Reshaping a nanobody against dynein light chain

The starting design is a nanobody modelled against a helix and the neighbouring strands of eukaryotic dynein light chain.

Target sequence: MSEELQQESVDITSAALEKFTIEKDIAAQIKKEFDRRHGPTWHVVVGKNFGSYVTHETKHFIYFYVGSLAILIWKS

Starting nanobody: QVQLVESGGGLVQAGGSLKVSCAASGRTSDIRRMAWFRQAPGKEREFVSGILRDGSANYADSVKGRFTISRDNTKNTVSLQMDSLKPEDTAVYYCAASVIGLPGLRGERYFDYWGQGTQVTVSS

Folding the sequences together gives this model.
Amino acid sequence: MSEELQQESVDITSAALEKFTIEKDIAAQIKKEFDRRHGPTWHVVVGKNFGSYVTHETKHFIYFYVGSLAILIWKS
Amino acid sequence: QVQLVESGGGLVQAGGSLKVSCAASGRTSDIRRMAWFRQAPGKEREFVSGILRDGSANYADSVKGRFTISRDNTKNTVSLQMDSLKPEDTAVYYCAASVIGLPGLRGERYFDYWGQGTQVTVSS
Repeated sequence: MSEELQQESVDITSAALEKFTIEKDIAAQIKKEFDRRHGPTWHVVVGKNFGSYVTHETKHFIYFYVGSLAILIWKS
Repeated sequence: QVQLVESGGGLVQAGGSLKVSCAASGRTSDIRRMAWFRQAPGKEREFVSGILRDGSANYADSVKGRFTISRDNTKNTVSLQMDSLKPEDTAVYYCAASVIGLPGLRGERYFDYWGQGTQVTVSS
């Protein structure tokens, strides 16, 4: 993942966290913004404890924490 | 709620080596990344190196191959080994910590906690 996309992911996530507290709403907002900026189809999971097994386009997968909250974003 | 304290700065001749360290205390459980920044007189503060919890490290191009960042998980300590020092490495070195665990975040705005800085002076 490019540094630019990493920075964008954080900025979009931070904005979503300002508006929403429920994990599914945070995920929906992040997904909506990624689809709007980069075209479909992006997928987002937000939570504290989850496993994942996904297929993604090369360099279109990002997984990071904001404190204790895990954010998974990918395009397929 | 997180305090960062740097140590190990000093004066060193060009070509020499120096190690700076940063101790984190307080509520460190949310810290995902620690980094070193530096600021030379009259310049903007710049990213030097960062390290994730898993030990993954990244470096500014100007220090690659000369500087090594490391962390001691048992002591909440991050260190920067600086070898082959040049006069242009002269700066105040700041320890920084982020709640965000991404290596590509090099801007100051992504770091939530800062130390007071330690002076490193490289004479020719």

Numbering runs sequentially along each chain, without an antibody scheme. In the binder's CDR3 loop, V99 and G101 make backbone-to-backbone hydrogen bonds with target G67 and Y65, while L102 lies against target Q6, I62 and F64. Along the target helix, binder I100 meets V10, L105 and Y110 cover Q7 and V10, and the G104 backbone hydrogen-bonds to Q6. Binder R106 and R109 form salt bridges with target E3 and D11. From CDR1, D30 touches target G67, and R32 rests on Y65 while hydrogen-bonding to the G67 backbone.

Every structure and binding outcome here comes from computation, not experiment. Each step is compared with the baseline, the best design up to that point.

1. What does G101R do in CDR3? Result: Computed binding goes down. Glycine's backbone hydrogen bond with target Y65 disappears, and arginine only grazes Y63. Binder R106 and Y110 gain helix contacts, but D30 leaves target G67. A side chain here may prevent the close approach that backbone pairing needs.

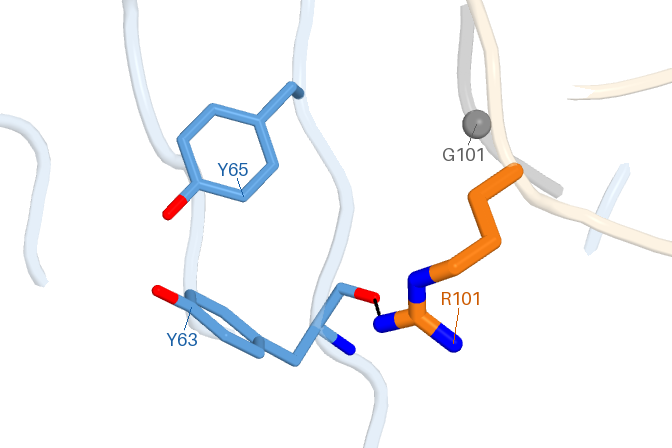
G101R beside target Y63 and Y65, with the old side chain gray, the new one orange and target residues blue. These views use one predicted model apiece and draw its polar contacts as dashes; only those that persist from model to model count as bonds in the text.

2. Does I100L, which moves a branch along the side chain, make a difference? Result: It brings a predicted loss. Leucine keeps isoleucine's contact with target V10 and also reaches V66, so the contacts do not explain the drop. Touching more residues need not mean fitting better.

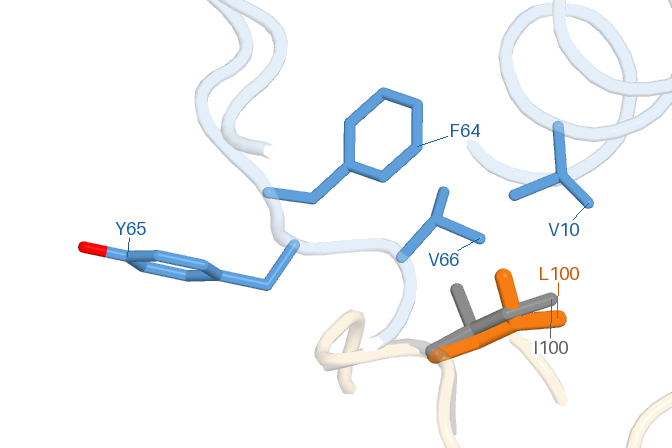
I100L with target V10, F64, Y65 and V66.

3. How does the CDR3 pair P103T/L105V fare? Result: Computed binding goes up, and both swaps enter the baseline. Threonine, like proline, only brushes target Q6, and valine covers Q7 and V10 as leucine did. Freeing the backbone from proline's ring or shortening the hydrophobic side chain might help the loop settle, but neither swap can be credited alone.

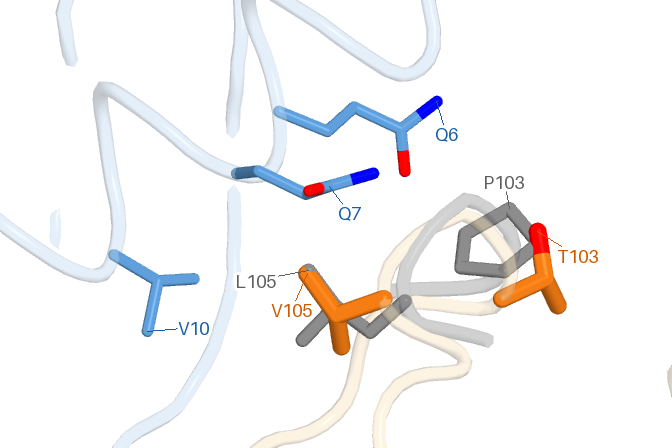
P103T/L105V with target Q6, Q7 and V10.

4. What happens with the more polar side chains of V105E/Y110N? Result: The calculation strongly disfavors them. In the baseline, both binder residues lie against target Q7 and V10, and Y110 also hydrogen-bonds to D11. The variant cannot be placed reliably, so its contacts are unknown. Polar groups plausibly make poor partners for the hydrophobic V10.

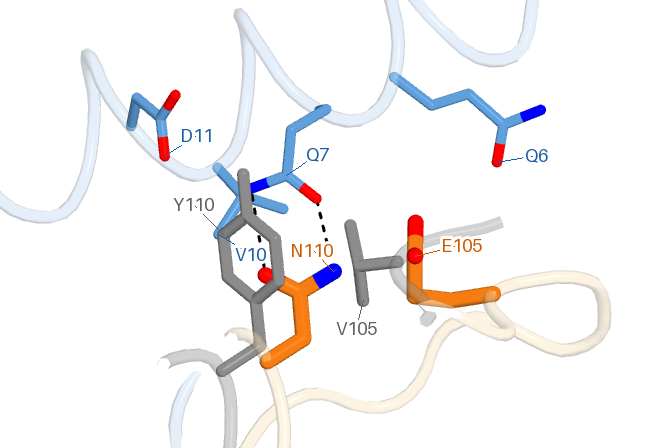
V105E/Y110N with target Q6, Q7, V10 and D11.

5. What about R32G/G107S, one swap in CDR1 and one in CDR3? Result: There is a large predicted loss. Glycine at 32 gives up arginine's contact with target Y65 and its hydrogen bond to G67, and a new contact between binder Y110 and target D11 does not compensate. Position 107 has no lasting target contact either way, which points toward R32G without isolating it.

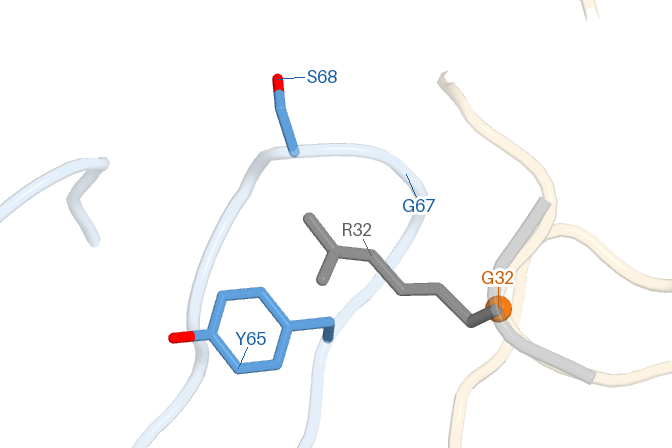
R32G with target Y65, G67 and S68.

6. How does CDR3 respond to G104E? Result: Computed binding falls. Where glycine's backbone hydrogen-bonded to target Q6, glutamate leans on Q6 and brings its negative charge near target E3. The binder also loses the R106 salt bridge to E3, the L102 contact with Q6 and the V105 contact with V10. Charge repulsion may be displacing this stretch of the loop.

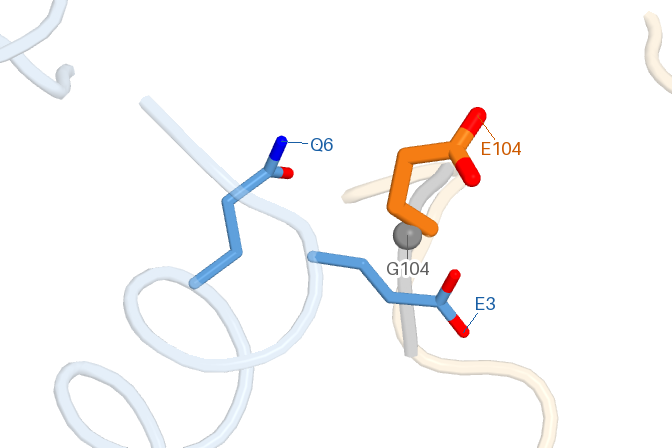
G104E with target E3 and Q6.

7. Do the conservative swaps D30E/T103S matter? Result: Predicted binding is about the same, and the baseline stays. The longer acid at 30 still touches target G67, and serine at 103 remains at the fringe of Q6. Binder R106 adds packing against target E3, with no evident benefit.

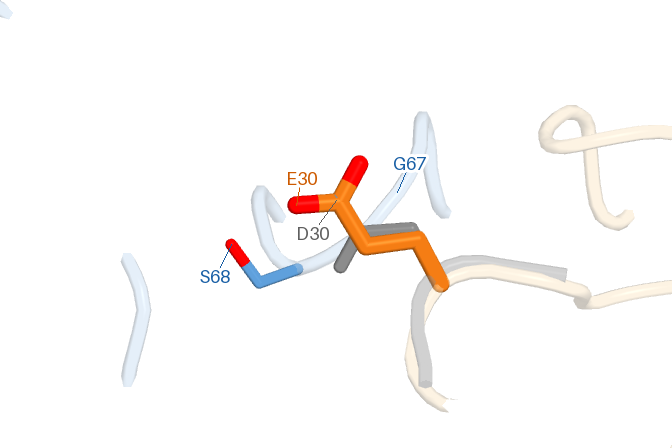
D30E with target G67 and S68.

8. What does an aromatic ring do in CDR1, with R32F? Result: Computed binding drops sharply. Phenylalanine lies against target Y65 and G67, but its side chain cannot donate arginine's hydrogen bond to the G67 backbone, and it carries no charge. This single swap suggests that packing alone is not enough at 32.

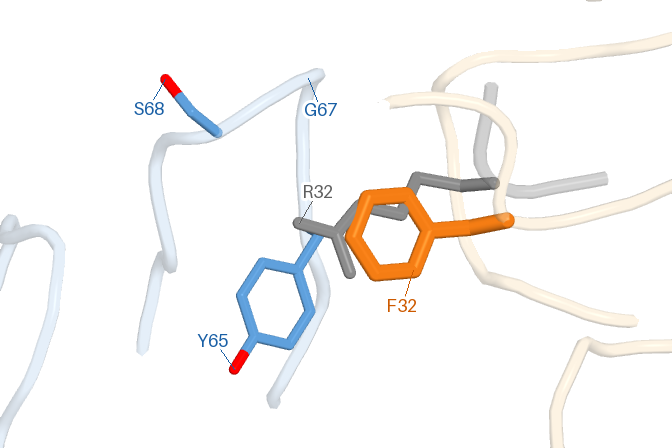
R32F with target Y65, G67 and S68.

9. Where do two valines, L102V/Y110V, take the design? Result: They are heavily disfavored by the calculation. V102 keeps target Q6 and F64 and picks up V10, but no longer reaches I62. V110 holds none of tyrosine's helix contacts. Elsewhere, binder I100 gains target V66 while V105 loses V10. Both valines may be too short, though their effects cannot be separated.

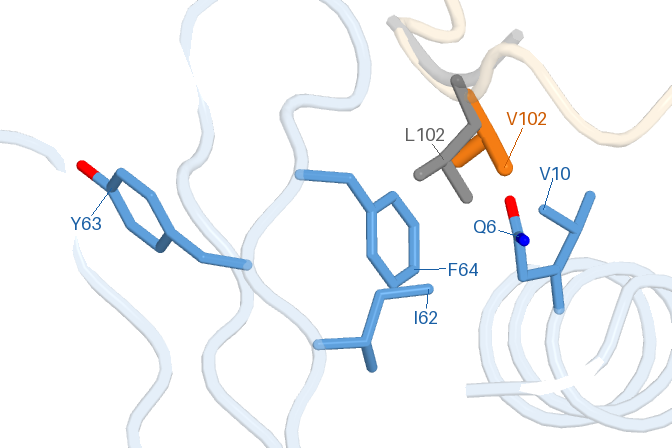
L102V with target Q6, V10, I62, Y63 and F64.

10. What if D30N removes a charge from CDR1? Result: Computed binding holds level, and D30 is retained. Asparagine touches target G67 just as aspartate does, so this contact does not appear to need a negative charge.

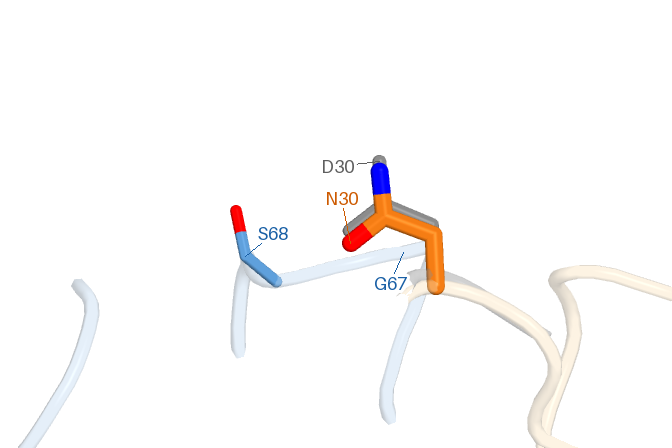
D30N with target G67 and S68.

11. How does I100L behave now that T103 and V105 are in place? Result: Again there is a predicted loss. Leucine once more adds target V66 to V10, and this time binder Y110 loses its hydrogen bond to target D11. The same outcome in two backgrounds suggests that isoleucine's shape suits position 100 better.

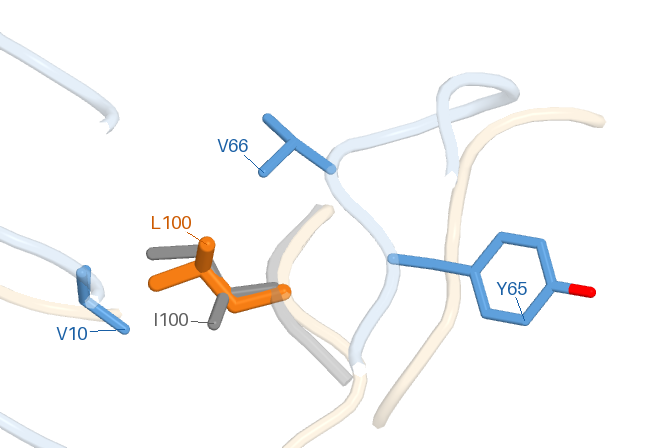
I100L with target V10, Y65 and V66.

12. And the opposite exchange two residues along, L102I? Result: The calculation favors it, and I102 joins the baseline. Isoleucine meets the same target residues as leucine, Q6, I62 and F64, so the partners alone do not explain the gain. Branching nearer the backbone, without losing a carbon as valine does, may fit this largely hydrophobic patch more snugly.

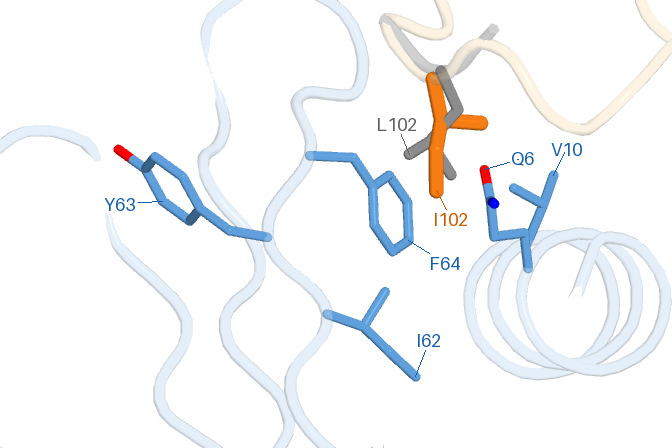
L102I with target Q6, V10, I62, Y63 and F64.

13. What follows from G101Y/Y110L in CDR3? Result: Computed binding goes far down. In the baseline, G101 pairs with the backbone of target Y65, while Y110 lies on V10 and D11 and hydrogen-bonds to the latter. No dependable arrangement emerges for the variant. Crowding at 101 would agree with step 1, but losing tyrosine's ring and hydroxyl at 110 could also contribute.

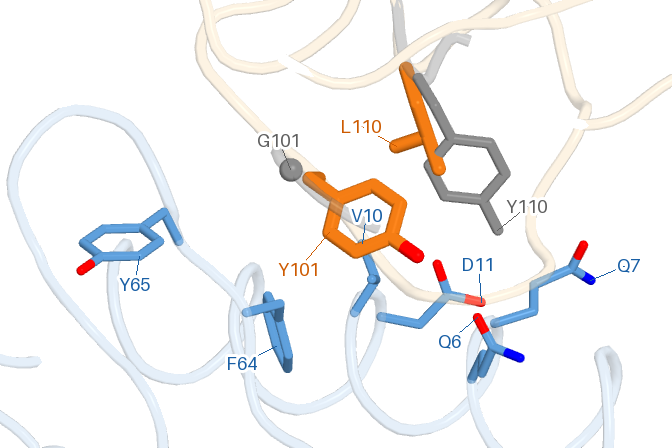
G101Y/Y110L laid onto the baseline's pose, with target Q6, Q7, V10, D11, F64 and Y65.

14. What is the effect of R109S, which trades a long charged side chain for a short neutral one? Result: The prediction is essentially unchanged, and R109 stays. The salt bridge to target D11 vanishes, and serine finds no regular partner. A salt bridge can cost about as much in lost hydration as it returns in attraction, which may be the case here.

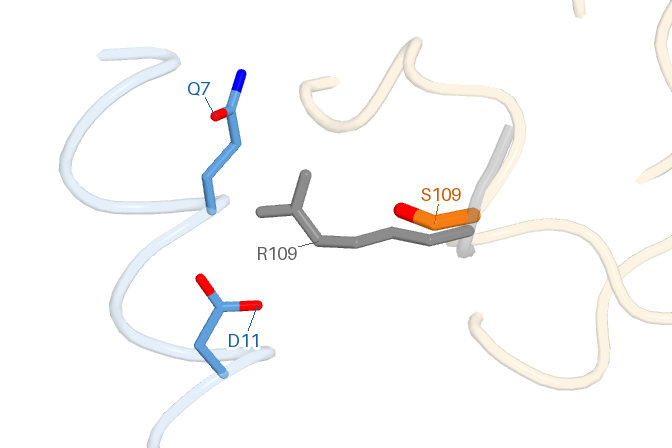
R109S with target Q7 and D11.

15. How does R32Y/T103R compare? Result: The predicted loss is large. Tyrosine lies against target Y65 and G67 and even preserves a hydrogen bond to the G67 backbone, while arginine at 103 only skims Q6, as threonine did. These contacts leave the loss unexplained. R32's charge or flexible reach may matter beyond its hydrogen bond, or R103 may carry its own cost.

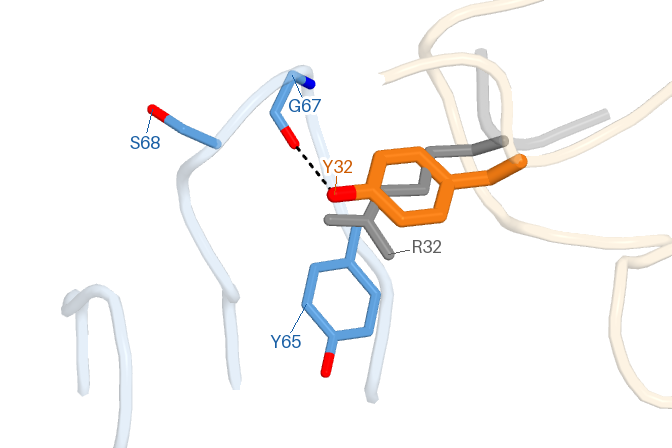
R32Y with target Y65, G67 and S68.

16. What does the calculation make of R32H/Y110N? Result: Computed binding declines, and neither swap is kept. Histidine touches target Y65 and G67 and retains the hydrogen bond to the G67 backbone. Asparagine trades tyrosine's contacts with V10 and D11 for a hydrogen bond to Q7. Binder V105 shifts from target V10 to Q6, and R106 adds packing on E3. Uncovering V10 and losing arginine's charge are both possible causes.

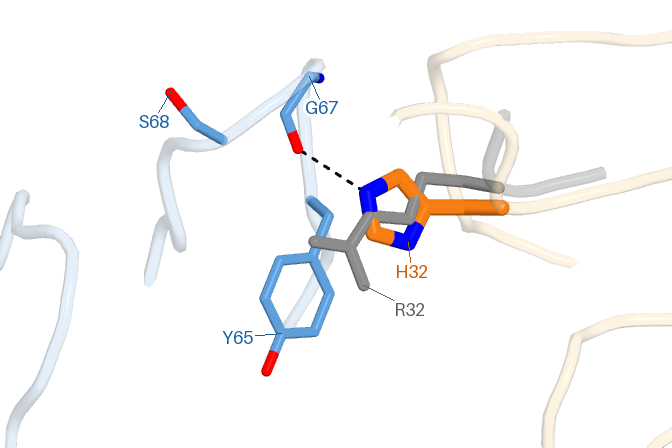
R32H with target Y65, G67 and S68.

The best design overall carries L102I/P103T/L105V, from steps 3 and 12. Its predicted binding is far better than the starting design's, though the modelled interface is only moderately confident.

Final nanobody: QVQLVESGGGLVQAGGSLKVSCAASGRTSDIRRMAWFRQAPGKEREFVSGILRDGSANYADSVKGRFTISRDNTKNTVSLQMDSLKPEDTAVYYCAASVIGITGVRGERYFDYWGQGTQVTVSS

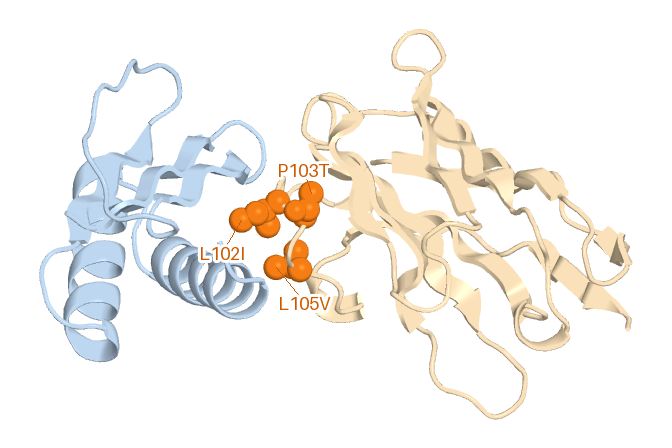
The whole final complex, with the target pale blue, the binder pale orange and the side chains changed by L102I/P103T/L105V as orange spheres.

What, then, does this target want from a binder? Along the target's Y65 to G67 stretch, the predictions favor backbone pairing through binder V99 and G101, with glycine kept at 101 and arginine at 32. For the hydrophobic surface formed by target V10, I62 and F64, they favor isoleucine at binder positions 100 and 102, along with T103 and V105 as a pair. Tyrosine at 110 supplies both packing and a hydrogen bond to the helix, and every variant lacking it is disfavored, although it is never swapped alone.

The calculation tolerates glutamate or asparagine at binder position 30 and serine at 103 or 109. It argues against bulk at 101, leucine at 100, an acid at 104 near target E3, replacing R32, and combinations that strip hydrophobic cover from target V10.